An aromatic tryptophan stood out in the binding site on this lysozyme, lying in a loop near a group of leucines, while acidic and polar residues lined another part of the site.

Target sequence: MPPGELRMGDLGLDLIRHFEGFESEAYQDSVGVWTIGYGHTSNVRSGMVVTDGEAAQLLRGDVRDSAVAVQRRVEVPMLQQEFDALVSWTFNLGQGNLKASTLLKELNAGEHGKVPNEMRRWTRAGGEILDGLVRRRNSEANLWATGELKFDA

Starting minibinder, 91 residues: MTSEEIAAFLRSLPVSAEDLDKAAAALKFGLEEGLKVINLRRTLRLEIGPSPAQRPLIAFVLRAHVAGKDDPAEGERVRRVLREEAERRRQ

A model of the two together, with the target as the first chain:
């Protein structure tokens, strides 16, 4: 399917929710930045409370810029599961890293089979491995390859 | 802040040696990969967790990230102090 016709699906959103975690009450984790739900920061004030369903709606909105970035940058057809996985990856690492990545170059060359390993490369700095990133990249790579969510410990 | 002032702040936090090591590694990752603040925040929540006990550490690392973008030596200094405090907690 052309990337411009794809929209973030429920599996991709479920993957993000698993790793971002839920906060029902607004809190501040840096000076001047309030957070609620699944990492939502826009228009958050002291005293705000959200349900899981309201937080999920905020997340759909928060993902949109990453979904648009994938739609614009990928020049080859994608499966829905591939789109969802790459949007989750982009949401975590940022659009700039998507743009500069070997992942994107290989994908746009039609090398869909190389993308899982390219995703997994984004787990370390100078040999120091970040275990949370490893678990997230593995889930994203598995969603890409199989269309199923799998969460390792 | 001096390295001694940073160490005193970190010593006051109810976090584990593992949290401090993960903070140092995440800061290095964010600086090396050029993460925006929001993207490093997502990595920190993933590695350290979102609980209230970890929030001051996450906030500190985000401020160090901003400073380290303009001053790589400052980023390196903060990472060193994080690792030293982690080691102190282990003995």
């Amino acid at each position: 399917m052309p990337p411009g016709e794809l929209r973030m699906g429920d599996l991709g959103l479920d993957l993000i929710r698993h790793f971002e975690g839920f906060e029902s009450e607004a809190y501040q984790d840096s000076v001047g930045v309030w957070t609620i739900g699944y990492g939502h920061t826009s228009n958050v004030r002291s005293g705000m409370v959200v349900t899981d369903g309201e937080a999920a709606q905020l997340l759909r909105g928060d993902v949109r810029d990453s979904a648009v970035a994938v739609q614009r940058r990928v020049e080859v057809p994608m499966l829905q599961q591939e789109f969802d996985a790459l949007v989750s990856w982009t949401f975590n690492l940022g659009q700039g890293n998507l743009k500069a990545s070997t992942l994107l170059k290989e994908l746009n060359a039609g090398e869909h089979g190389k993308v899982p390993n390219e995703m997994r490369r984004w787990t370390r700095a100078g040999g120091e491995i970040l275990d949370g990133l490893v678990r997230r990249r593995n889930s994203e790579a598995n969603l890409w390859a199989t269309g199923e969510l799998k969460f390792d410990a | 802040m001096t390295s001694e002032e940073i160490a005193a702040f970190l010593r006051s936090l109810p976090v584990s040696a593992e949290d401090l090591d993960k903070a140092a590694a995440a800061l290095k990752f964010g600086l090396e990969e050029g993460l925006k603040v929001i993207n490093l925040r997502r990595t920190l929540r993933l590695e350290i967790g979102p609980s209230p006990a970890q929030r001051p550490l996450i906030a500190f690392v985000l401020r160090a990230h901003v400073a380290g973008k303009d001053d790589p030596a400052e980023g390196e200094r903060v990472r060193r102090v994080l690792r030293e405090e982690a080691e102190r907690r282990r003995q």

The binder's second helix lay against that tryptophan, W122, and its loop. The third helix reached from target L133 across F91 to the strand bearing Y27 and D29, which the fourth helix also met. All structures and binding outcomes here were predicted from modelled interfaces, not measured.

## Round 1: E32P

The replacement E32P, in helix 2, was predicted to be strongly deleterious. Glutamate had only grazed target A125 and G126, yet the variant could not be placed reliably on the target. Proline lacks a backbone amide hydrogen and probably disrupted the helix.

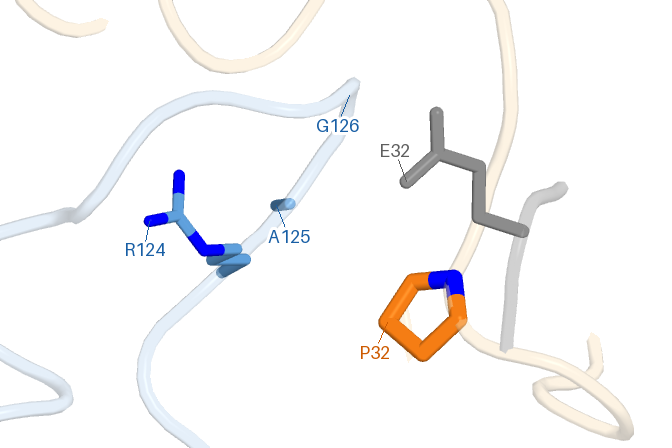
E32P beside target R124, A125 and G126, with the old side chain gray, the new one orange and target residues blue. Only one of the repeated predictions is pictured each time, with dashes for its possible hydrogen bonds; the discussion ignores those that don't recur across predictions.

## Round 2: I58N

In helix 4, I58N was predicted to be neutral and was not kept. Both side chains merely brushed target D29, suggesting that polarity mattered little at this peripheral position.

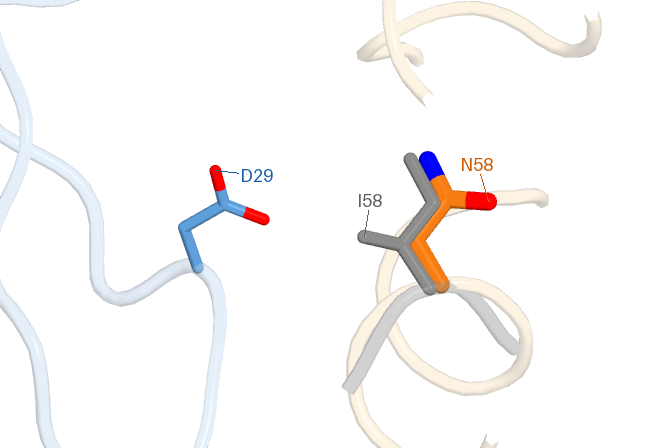
I58N beside target D29.

## Round 3: K28M and R55E

With K28M in helix 2 and R55E in helix 4, the modelled interaction became much weaker. Methionine rested on target A125, as lysine had. Position 55, however, lost its salt bridge to target E23 and its packing against Y27 and D29. A carboxylate plausibly suited this acidic patch poorly, although the replacements were not tested separately.

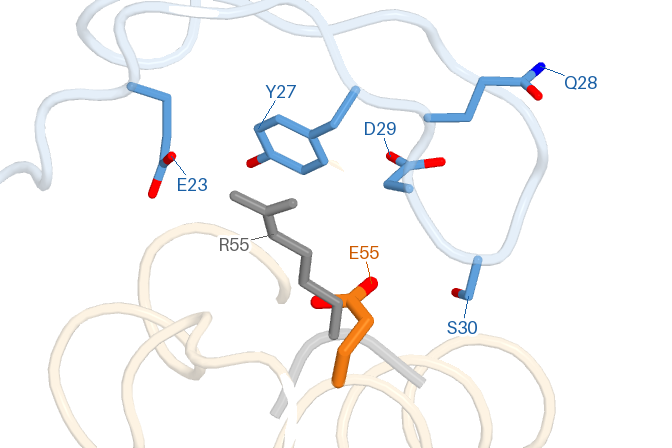
R55E with target E23, Y27, D29 and S30.

## Round 4: K28R and N39Q

The calculation disfavored K28R combined with N39Q. Arginine lay against target A125 and G126, and binder R42 gained a salt bridge to target E20. In helix 3, though, N39 had hydrogen-bonded to the backbone of target F91 and nestled against N92 and L93, whereas glutamine only skimmed them. Its extra methylene may have misplaced the amide.

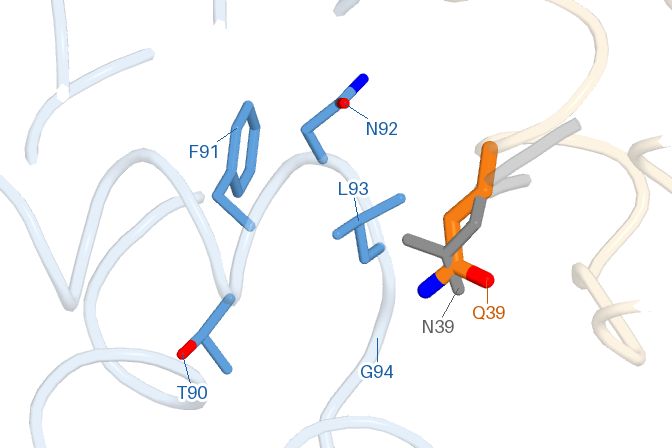
N39Q near target F91, N92, L93 and G94.

## Round 5: R41I

R41I, in helix 3, was expected to reduce affinity sharply. Arginine had formed a salt bridge with target D29 and a hydrogen bond with target T35. Short, nonpolar isoleucine could supply neither and scarcely reached D29, which probably explained the loss.

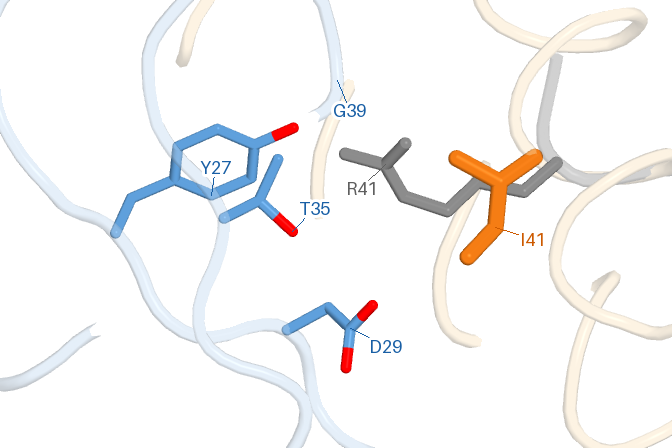
R41I with target Y27, D29 and T35.

## Round 6: E33K

E33K, in helix 2, was expected to enhance affinity, and the variant displaced the starting sequence as the best design so far. Lysine kept the backbone hydrogen bond to target N97 and the packing against W122, while binder E32 settled onto target A125. These largely unchanged contacts did not clearly explain the gain.

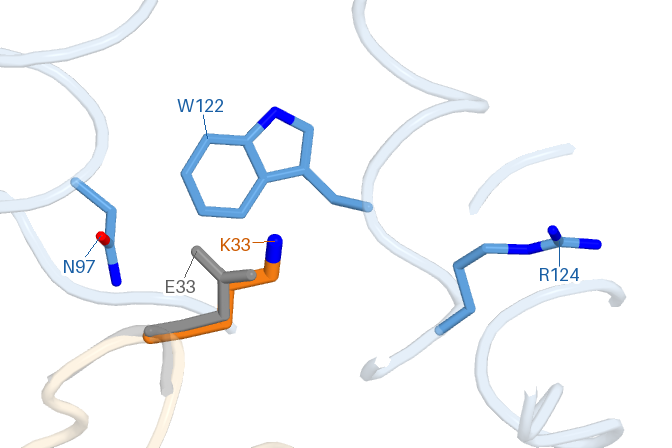
E33K beside target N97, W122 and R124.

## Round 7: P50L and R55E

Pairing the loop replacement P50L with R55E was predicted to be deleterious. Position 50 stayed at the fringe of target E23. E55 bonded to the backbone of target S30, but arginine's contacts with E23 and Y27 disappeared, as did the hydrogen bond from binder R41 to target T35. New polar contacts elsewhere apparently failed to compensate.

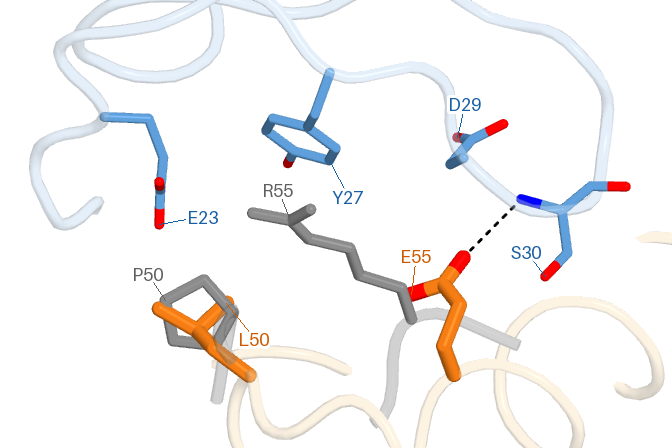
R55E and P50L with target E23, Y27, D29 and S30.

## Round 8: F29I

The calculation strongly disfavored F29I in helix 2. Phenylalanine had fitted among target L93, W122, R124, A125, L130 and L133. Isoleucine no longer packed against L93, W122 or L133, and binder N39 lost its hold on target N92. The smaller, branched side chain seemed unable to fill the ring's hydrophobic pocket.

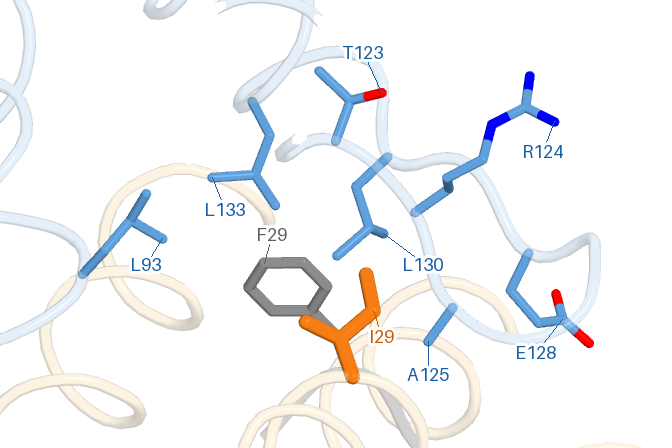
F29I among target L93, R124, A125, L130 and L133.

## Round 9: K22R and K33P

Together, K22R and K33P in helix 2 were expected to reduce affinity greatly. K22 had hardly met target L130, while K33 had engaged N97 and W122. The variant had no dependable bound arrangement. Helix distortion by proline was the likelier cause, though K22R could not be excluded.

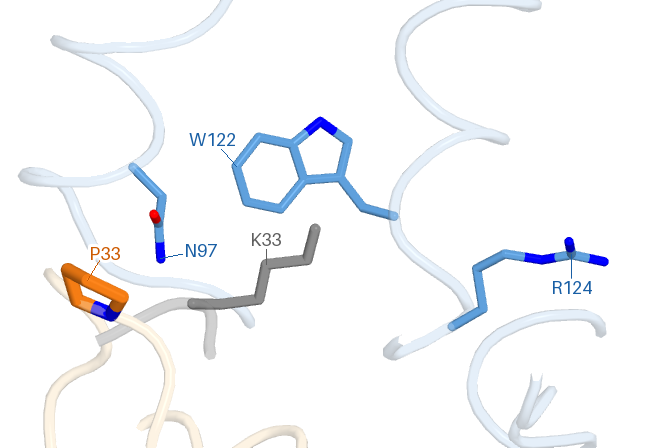
K33P laid onto the earlier design's pose, near target N97, W122 and R124.

## Round 10: K28A

K28A left predicted affinity about the same and was not adopted. Alanine gave up most of lysine's contact with target A125, which suggested that this packing contributed little.

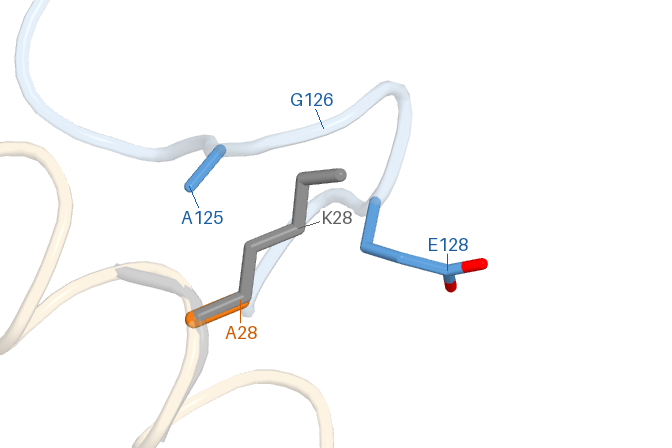
K28A beside target A125, G126 and E128.

## Round 11: A25L and T43I

The modelled interaction grew stronger with A25L in helix 2 and T43I in helix 3, and both joined E33K in the best design so far. Where alanine had packed only against target L130, leucine also reached A125 and E128. Isoleucine kept threonine's contact with target L133 while presenting a wholly nonpolar side chain. Better hydrophobic packing was a plausible explanation, but neither replacement could be credited alone.

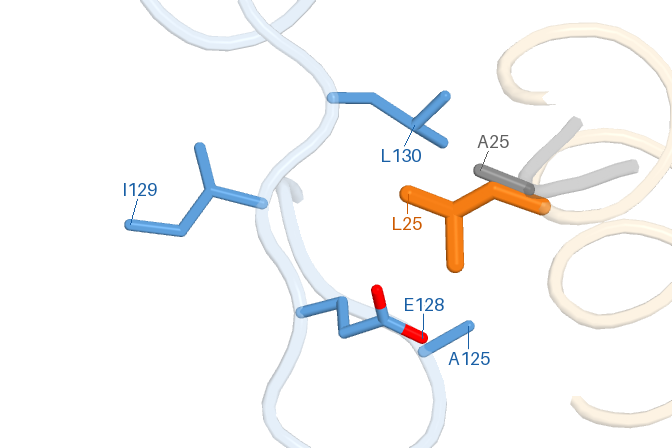
A25L with target A125, E128 and L130.

## Round 12: E47D

E47D, in helix 3, was predicted to be deleterious. Glutamate had accepted hydrogen bonds from the backbone of target G132 and L133, at the start of a helix. Aspartate retained the charge and the packing against L130 and G132 but lost the bond to L133, presumably for lack of reach.

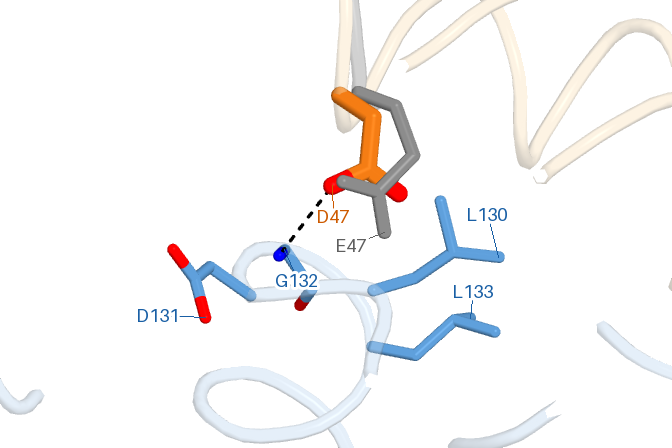
E47D near target L130, D131, G132 and L133.

## Round 13: L62N

The calculation was indifferent to L62N in helix 4, so leucine stayed. It had made no lasting contact with the target, whereas asparagine leaned on target S30, apparently too modest an addition to matter.

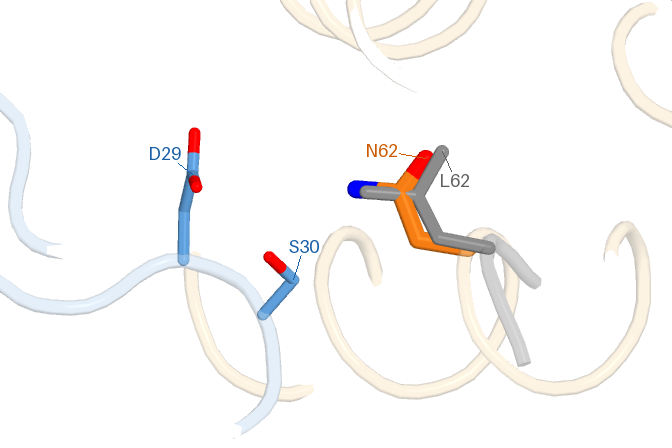
L62N beside target D29 and S30.

## Round 14: E47R

E47R made the modelled interaction much weaker. Arginine still touched target L130 but lost the hydrogen bonds to G132 and L133, and binder L25 and N39 also shed contacts. The free backbone NH groups at the start of a helix favor an acceptor, which may explain why arginine fared worse than aspartate had.

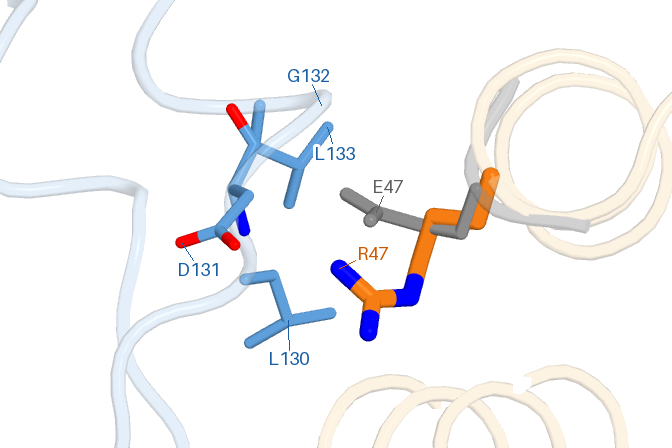
E47R with target L130, D131, G132 and L133.

## Round 15: R42V

A large drop in affinity was predicted for R42V in helix 3. Valine remained against target E20 but lost arginine's packing on F91 and its hydrogen bond to that residue's backbone. Binder N39 also lost contacts with target N92 and L93. The position seemed to need a long hydrogen-bond donor.

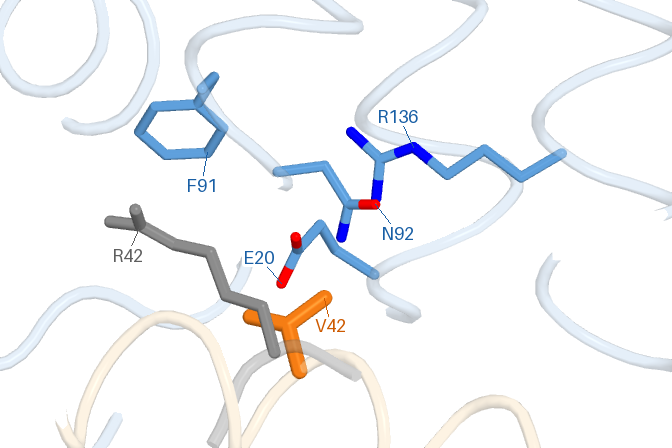
R42V among target E20, F91, N92 and R136.

## Round 16: K28R

On its own, K28R was predicted to be neutral and was not retained. Arginine preserved the contact with target A125, while binder A59 shifted from target S30 to V31. This pointed to N39Q as the liability in round 4, although the surrounding design had since changed.

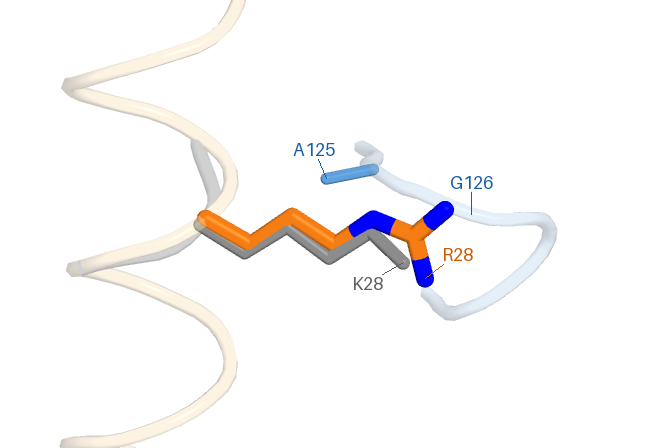
K28R beside target A125 and G126.

## Round 17: K28E

Reversing the charge with K28E left the modelled interaction essentially unchanged, and lysine was kept. Glutamate still rested on target A125 and added a hydrogen bond to the G126 backbone, while binder R41 gained one to target Y27. Such bonds may merely have replaced bonds to water.

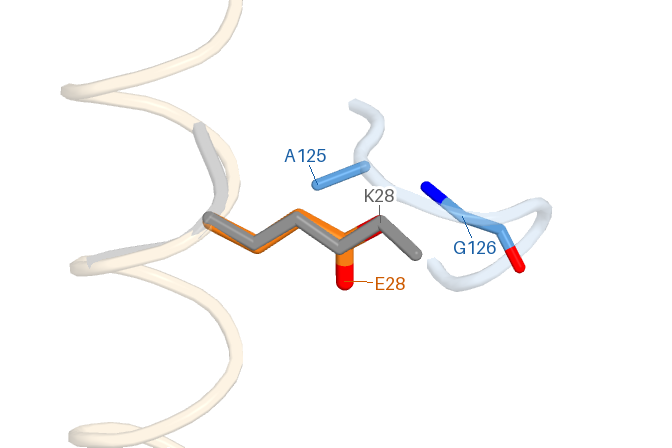
K28E beside target A125 and G126.

## Round 18: I43G and A59G

I43G and A59G together were heavily disfavored by the calculation. The side chains that had met target L133 and S30, respectively, were gone, and no trustworthy complex emerged. Glycine may also have loosened helices 3 and 4, but the share of each replacement remained unknown.

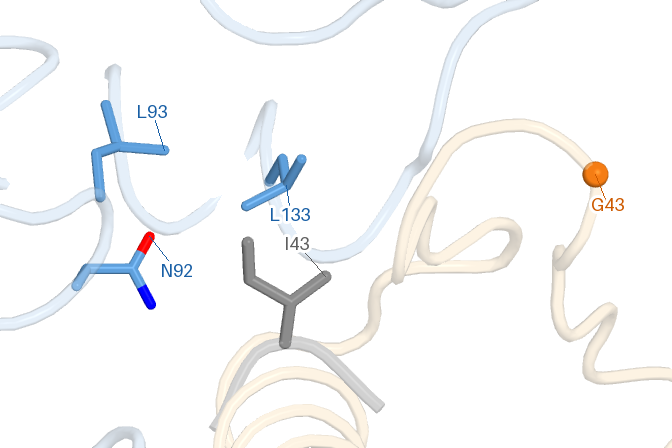
I43G laid onto the earlier design's pose, near target N92, L93 and L133.

## What the predictions favored

The best design overall came from round 11 and carried A25L, E33K and T43I. Its interface was modelled with confidence, and its predicted binding was far better than that of the starting design.

Final sequence: MTSEEIAAFLRSLPVSAEDLDKAALALKFGLEKGLKVINLRRILRLEIGPSPAQRPLIAFVLRAHVAGKDDPAEGERVRRVLREEAERRRQ

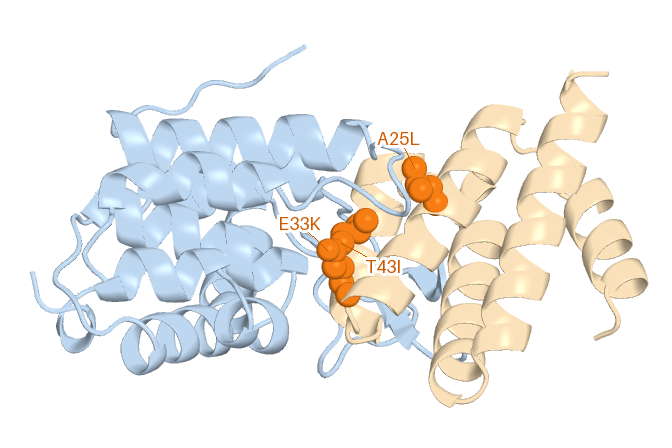
The final complex, with the target pale blue, the binder pale orange and the side chains changed by A25L, E33K and T43I as orange spheres.

The predictions favored a binder with an aromatic ring at position 29, seated among target L93, W122, L130 and L133 and supported by the nonpolar pair L25 and I43. Lysine was preferred to glutamate at binder position 33, for reasons the contacts left unclear.

Around this hydrophobic center, the favored polar side chains combined suitable chemistry with suitable length: arginine at 41 for target D29 and T35, arginine at 42 for the target F91 backbone, and glutamate at 47 for the backbone of target G132 and L133. Paired replacements suggested, less firmly, keeping asparagine at 39 beside target F91 and arginine at 55 facing target E23.

Binder positions 28, 58 and 62 tolerated the single replacements tried, and added contacts there brought no predicted gain. The calculations argued against proline or glycine in the contacting helices, against shortening the anchoring side chains, and against reversing their charges.